The target is a fluoroacetyl-CoA-specific thioesterase-like domain-containing protein from Bacteroidales, modelled with this sequence: MLTINQKKSFEVTVAEQHSAITVGSGDLPVLGTPAMIALMEQASVQLVTPHLEEGTSTVGIHLAVEHLKATPMGGKITVSAELTAIDGRKLSFALKAVNEAGETIGEGTLDRFIIDKERFMAKLS

The starting design is a 70-residue minibinder: DLDSMLVDGFSAETYLALAELLEDYAEEEGDRERIREFIEEMKDAVANGDKAKFRMTLDALLAFVEEIDS

Structure prediction before any mutation:
Amino acid sequence: MLTINQKKSFEVTVAEQHSAITVGSGDLPVLGTPAMIALMEQASVQLVTPHLEEGTSTVGIHLAVEHLKATPMGGKITVSAELTAIDGRKLSFALKAVNEAGETIGEGTLDRFIIDKERFMAKLS
Amino acid sequence: DLDSMLVDGFSAETYLALAELLEDYAEEEGDRERIREFIEEMKDAVANGDKAKFRMTLDALLAFVEEIDS
Repeated sequence: MLTINQKKSFEVTVAEQHSAITVGSGDLPVLGTPAMIALMEQASVQLVTPHLEEGTSTVGIHLAVEHLKATPMGGKITVSAELTAIDGRKLSFALKAVNEAGETIGEGTLDRFIIDKERFMAKLS
Repeated sequence: DLDSMLVDGFSAETYLALAELLEDYAEEEGDRERIREFIEEMKDAVANGDKAKFRMTLDALLAFVEEIDS
């Protein structure tokens, strides 16, 4: 059962697959913004998936994230998502990433909407 | 162009697919008709490249659906 204030977090060591070079968002060997955001979304998906009914999933419908500090290759970060609101099928999350020093390197918000997988895919043209 | 228009990190096509699904979920024909009006406004916003109008219309649709589900 989903409840407000449920949180999921995990630690990531910045590796080649996360670099701005690899994801195409820049030319420096640092955590790329798209990779940070993907990890944040991953935390939100991991938080909710165990509580979804069979045949359902979620799709993102609003994302606003700031990348506040650069993280070099080999740096460790903790990425988290916290469920802050449930409005029918709409789920709202606070997203955060912090480094080993306790500094926030990224933060923002995400809304996801619960959908029937097959019916949603049928609506895509 | 639906394929290239992004609104708050997600494609207009994805939002329109969601809107059509919400129309199907509505049990009352009057509610479905209102949702179809939102969908047409969203499509018009795409045709005009108006991201702000698209988002505002989507938010109004989601608020409407939340009310009919209450």

All structures here are predictions, and every statement about binding is computed from their interfaces rather than measured.

The site lies across strands and a helix of the target. On one side, the strand running from G60 to L63 offers backbone groups for hydrogen bonding. Target F113, I115, F120 and L124 supply a hydrophobic surface, bordered by the basic R89, R119 and K123 and the acidic D87 and D116. The binder meets this site with a loop carrying D8 and F10, one face of helix 1, and part of helix 3.

Each mutant is made from the running best and compared with it. At first, that is the starting design.

## Mutant 1: R55Q

Binder R55, in helix 3, hydrogen bonds to the backbone of target I61 and rests against H62. With glutamine here, the design is less likely to bind, by the model. The mutant cannot be placed on the target with confidence, so its contacts are unknown. Glutamine can donate hydrogen bonds, but it may be too short to reach the strand. R55 stays.

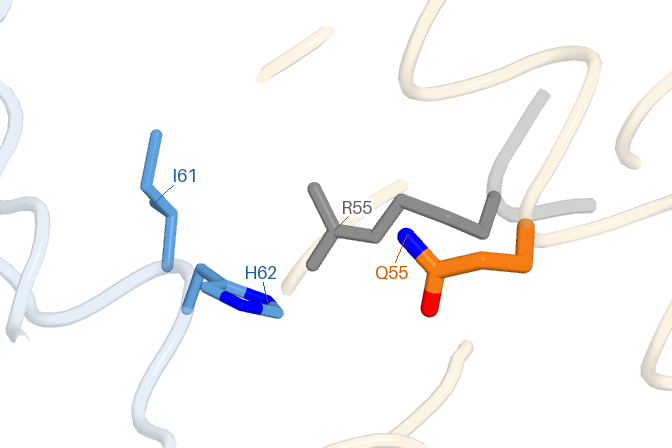
R55Q is shown with the old side chain in gray, the new one in orange, and target I61 and H62 in blue. Each close-up shows one of several predicted models, with close polar atoms joined by dashes; some don't hold up in repeat predictions, and the text doesn't count them.

## Mutant 2: L21F

In helix 1, binder L21 sits against target I115, R119 and F120. The mutation to phenylalanine is predicted to be damaging and is dropped. No reliable complex emerges. Since both side chains are hydrophobic, the likely problem is shape: a broad, rigid ring may not fit a space that suits leucine.

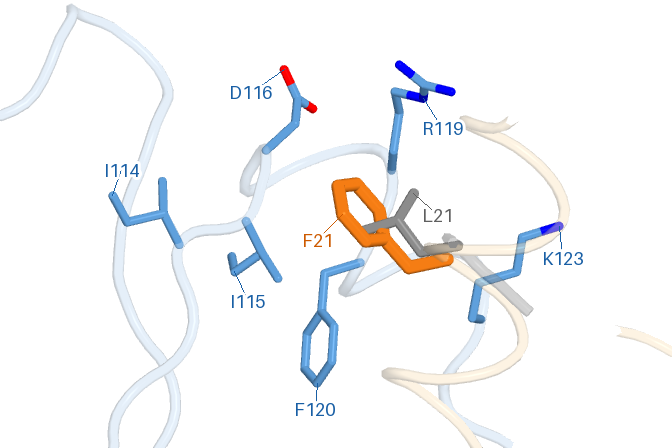
L21F is shown with target I115, R119, F120 and their neighbours.

## Mutant 3: L22D

The next residue in helix 1, L22, touches target F113. Aspartate in its place makes the design far less likely to bind, by the model, and leaves the binder's position uncertain. A carboxylate pressed against F113 would probably have to shed water without gaining a polar partner. Leucine is retained.

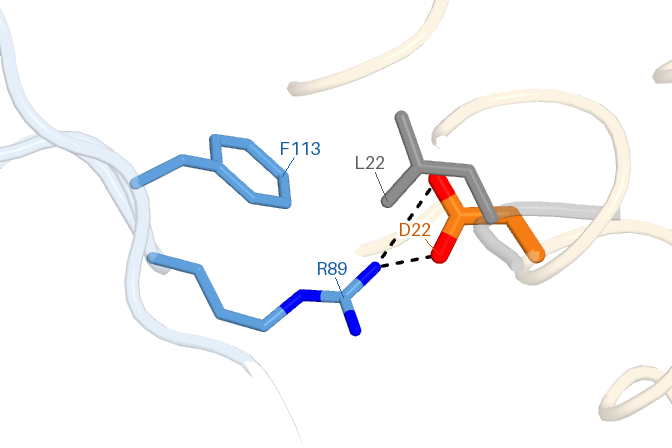
L22D is shown with target R89 and F113.

## Mutant 4: A17F

Binder A17, also in helix 1, tucks against target F120, K123 and L124. Enlarging it to phenylalanine is predicted to be severely damaging. There is no trustworthy arrangement to inspect, but the two helices may approach so closely here that a ring would force them apart. The starting design remains the running best.

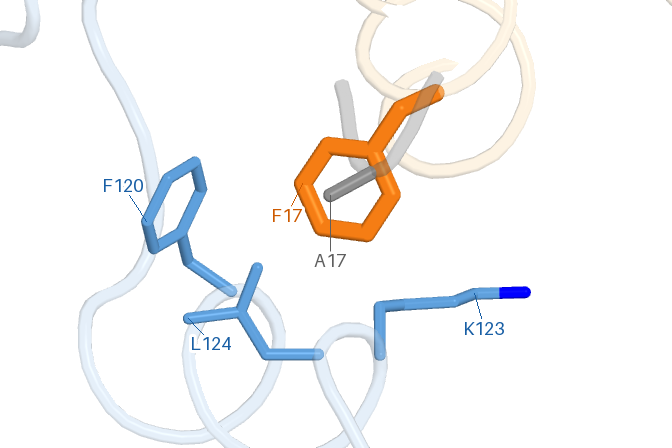
A17F is shown with target F120, K123 and L124.

## Mutant 5: E66N and D69E

Two mutations come together in helix 3. Binder E66, which lies near the like charge of target D87, becomes asparagine. Binder D69, which forms a salt bridge with target R89, becomes glutamate. The pair is predicted to be strongly advantageous, and this mutant becomes the running best.

N66 now hydrogen bonds to D87, while E69 keeps the bridge to R89. Replacing a repulsion with a hydrogen bond is a plausible source of the gain, and the longer acid at 69 may also meet R89 more comfortably. Neither mutation is tested alone, so the credit belongs to the pair.

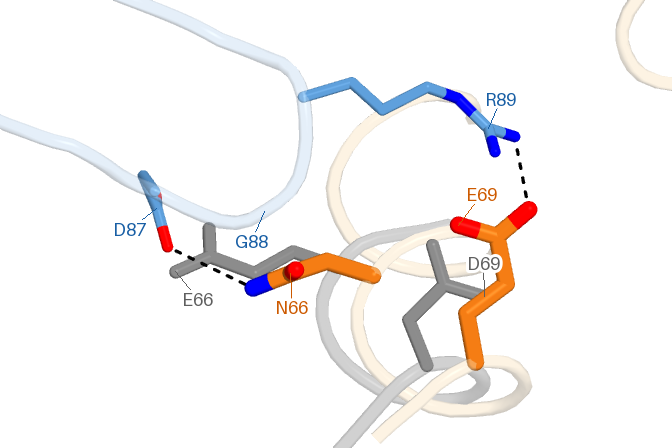
E66N and D69E are shown with target D87, G88 and R89.

## Mutant 6: T14S

Binder T14, in helix 1, only grazes target G60 and F120. The serine mutant is more likely to bind, by the model, and T14S is carried forward. S14 makes similarly faint contact, now with target F120 and L124. These contacts do not explain the improvement.

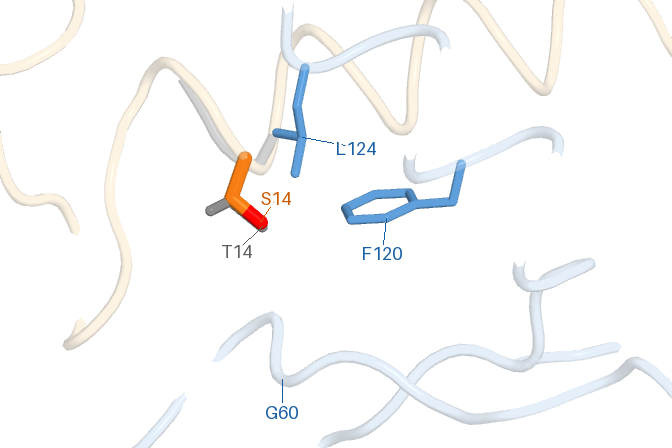
T14S is shown with target G60, F120 and L124.

## Mutant 7: E13F

At the edge of the interface, E13 in helix 1 just brushes target L124. Phenylalanine here is predicted to be damaging, so E13 stays. The ring engages L124 no more than glutamate does. The mutation may simply exchange a well-hydrated side chain for an exposed hydrophobic one, with no packing in return.

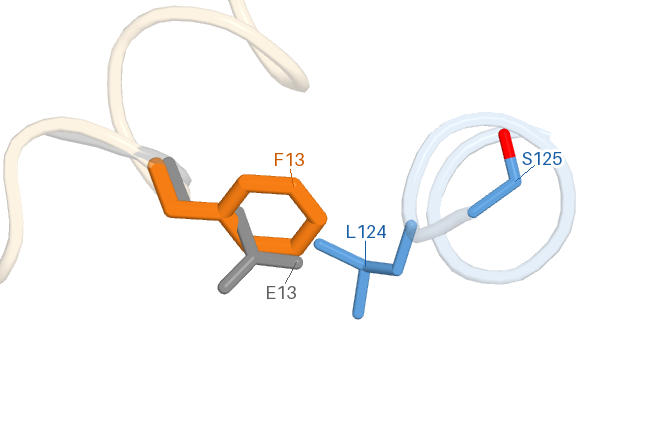
E13F is shown with target L124 and S125.

## Mutant 8: Y15W

Binder Y15, in helix 1, lies against target I61 and hydrogen bonds to its backbone. By the model, the tryptophan mutant is much less likely to bind, and it is set aside. Its placement on the target is unreliable. Tryptophan is bulkier and carries its hydrogen bond donor in a different place, so it probably cannot reproduce tyrosine's fit.

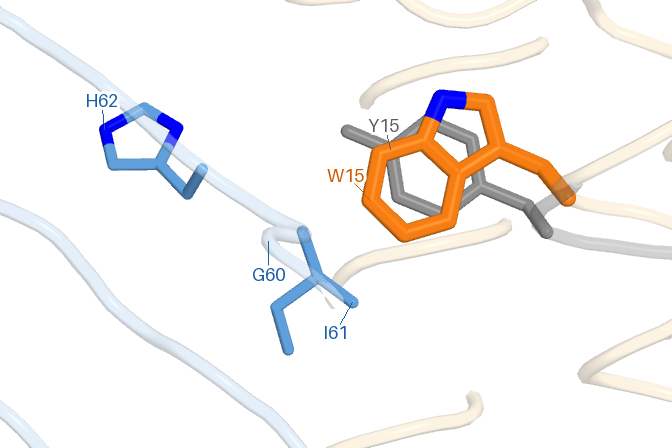
Y15W is shown with target G60, I61 and H62.

## Mutant 9: E20Y

In helix 1, binder E20 leans on target K123. Tyrosine is predicted to be tolerated, leaving the design about level with the running best. Y20 leans on the same lysine, which suggests that this contact does not depend on a negative charge. With no clear gain, the mutation is not carried forward.

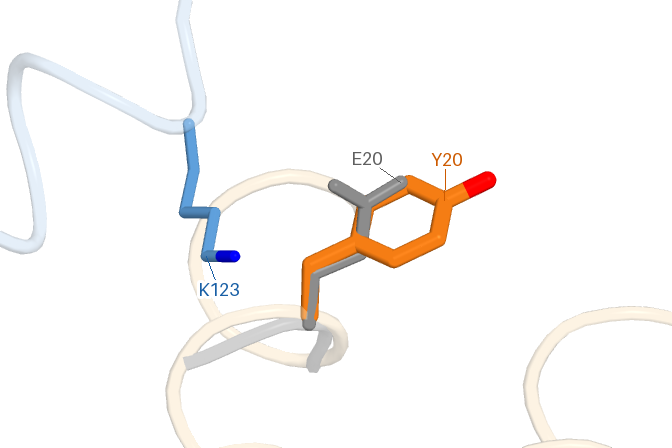
E20Y is shown with target K123.

## Mutant 10: Y25E

Further along helix 1, Y25 lies against target R89 and R119 and hydrogen bonds to the backbone of D116. Glutamate here makes the design far more likely to bind, by the model, and Y25E joins the running best.

E25 gives up the backbone hydrogen bond but forms salt bridges with R89 and R119, while still resting against R119. A carboxylate between these arginines appears to complement the positive patch better than a neutral ring does. Even a residue with several good contacts can have a better alternative.

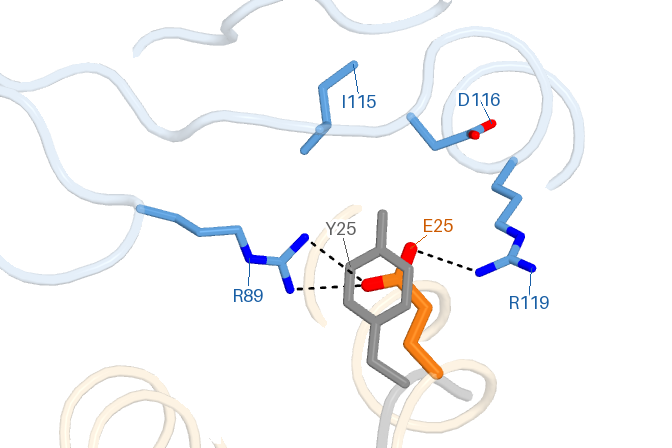
Y25E is shown with target R89, I115, D116 and R119.

## Mutant 11: R55N

This mutation puts asparagine in place of the helix 3 arginine that reaches the backbone of target I61 and touches H62. It is predicted to be highly damaging, and R55 is kept.

N55 has only a glancing contact with H62, and the hydrogen bond is gone. The losses spread: binder D8 loses its backbone hydrogen bond with target L63, binder F10 leaves target L110, and binder A17 leaves target F120. Together with R55Q, this suggests that arginine's long reach helps seat the whole binder in a way the shorter amides cannot.

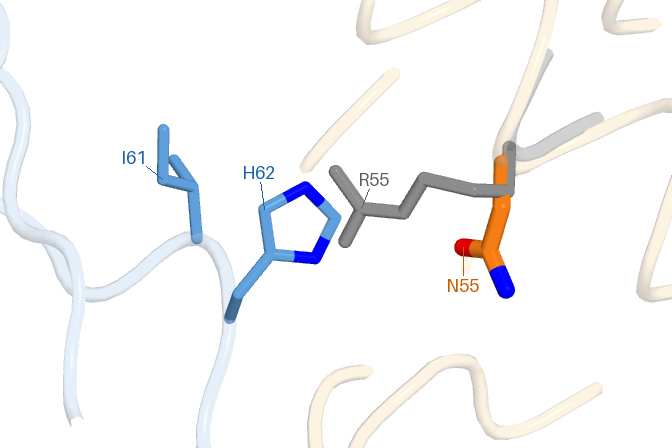
R55N is shown with target I61 and H62.

## Mutant 12: E25W

Binder E25, salt-bridged to target R89 and R119, becomes tryptophan. The result is much less likely to bind, by the model, and is discarded. W25 rests against R89 alone, with no salt bridge. Aromatic rings can stack with arginine, but here that seems a poor substitute for opposite charge.

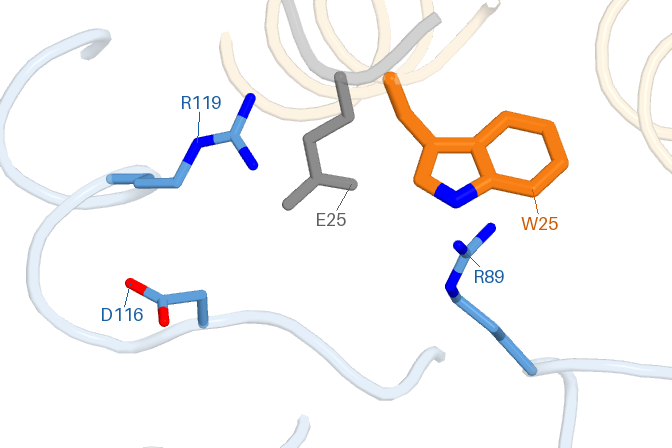
E25W is shown with target R89, D116 and R119.

## Mutant 13: L18Q

Binder L18, in helix 1, presses against target F113. Changing it to glutamine is predicted to be severely damaging, so leucine stays. Q18 still touches F113, but binder L21 loses its contact with target I115. A polar amide is probably costly to bury here and may unsettle the nearby packing. A contact can survive even when its chemistry becomes unsuitable.

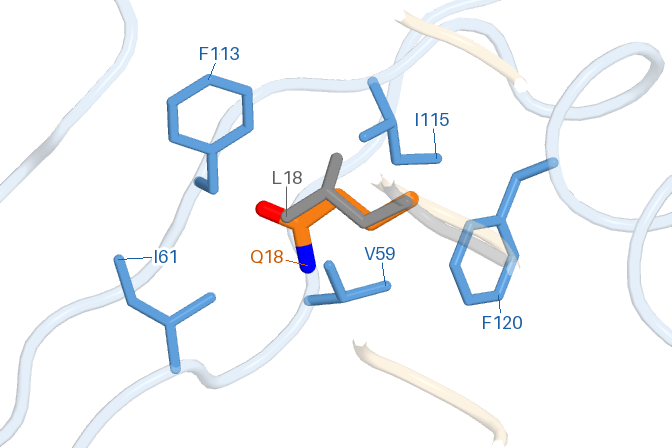
L18Q is shown with target V59, I61, F113, I115 and F120.

## Mutant 14: Y15V

Valine replaces the helix 1 tyrosine that both touches target I61 and hydrogen bonds to its backbone. By the model, this design is far less likely to bind. V15 makes no consistent contact with the target, presumably because it is too short to reach the strand and has no side-chain donor. The running best is unchanged.

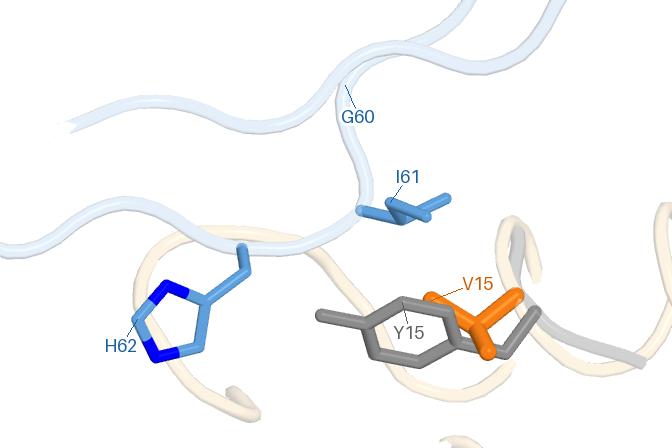
Y15V is shown with target G60, I61 and H62.

## Mutant 15: E25K

Lysine reverses the charge of binder E25, the partner of target R89 and R119. The mutation is predicted to be strongly damaging and is not kept. K25 lies against R89, bringing positive charges together, and the salt bridges disappear. Binder E13 gains a contact with target L124, evidently too little to compensate. Glutamate's advantage over tyrosine, tryptophan and lysine points to negative charge as the useful property at 25.

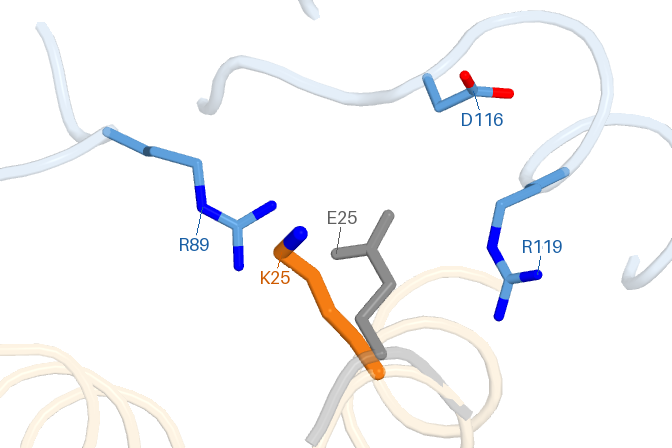
E25K is shown with target R89, D116 and R119.

## Mutant 16: Y15H

Histidine puts a smaller aromatic ring where binder Y15 meets target I61 and its backbone. The mutant is less likely to bind, by the model, though the setback is milder than with tryptophan or valine. H15 keeps the packing against I61 but lacks the hydrogen bond. A ring of modest size seems to do part of the job, while only tyrosine, among the residues tried, does all of it. Y15 stays.

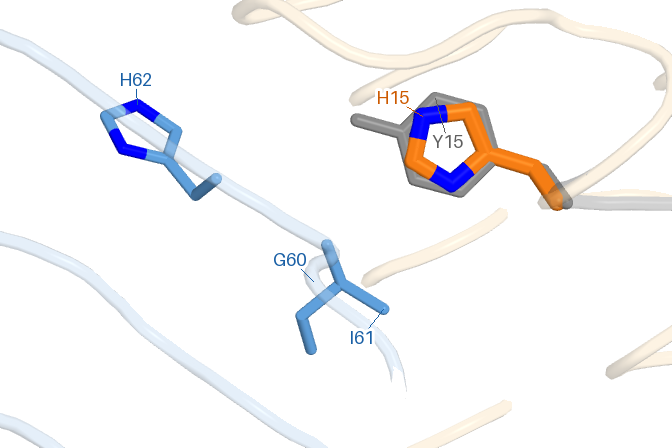
Y15H is shown with target G60, I61 and H62.

## What this target wants from a binder

The best design of the series carries T14S, Y25E, E66N and D69E. By the model, it is far more likely to bind than the starting design, and its interface is predicted with confidence.

Its sequence is: DLDSMLVDGFSAESYLALAELLEDEAEEEGDRERIREFIEEMKDAVANGDKAKFRMTLDALLAFVNEIES

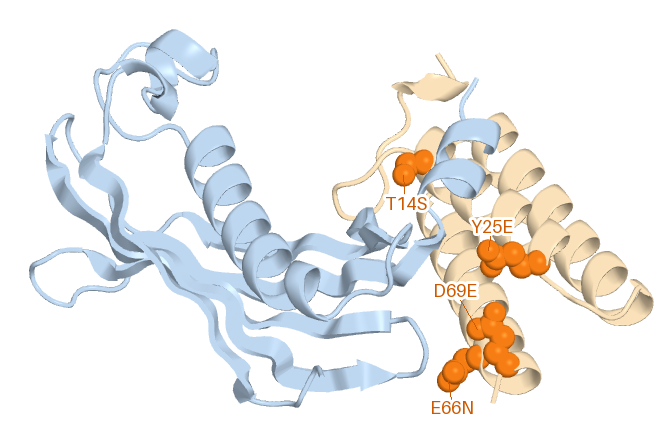
The final complex is shown with the target in pale blue, the binder in pale orange, and the side chains changed by T14S, Y25E, E66N and D69E as orange spheres.

Along the target's G60 to L63 strand, the predictions favor side chains that both pack and reach the I61 backbone: tyrosine at binder position 15 and arginine at 55. Shorter replacements fare worse at both, as does the bulkier tryptophan at 15. Binder D8 and F10 also contact this strand, though neither is varied.

Over the hydrophobic surface around target F113, I115 and F120, they favor leucines at binder positions 18, 21 and 22 and a small alanine at 17. They argue against polar or charged groups at 18 and 22, and against large rings at 17 and 21. At the margins, serine is preferred to threonine at 14 for unclear reasons, position 20 accepts glutamate or tyrosine, and phenylalanine at 13 is best avoided.

At the charged border, the predictions favor glutamate at binder position 25, facing target R89 and R119, along with the combination of neutral N66 beside target D87 and acidic E69 beside target R89. They disfavor an aromatic or basic residue at 25 and, more generally, suggest keeping like charges apart along this border.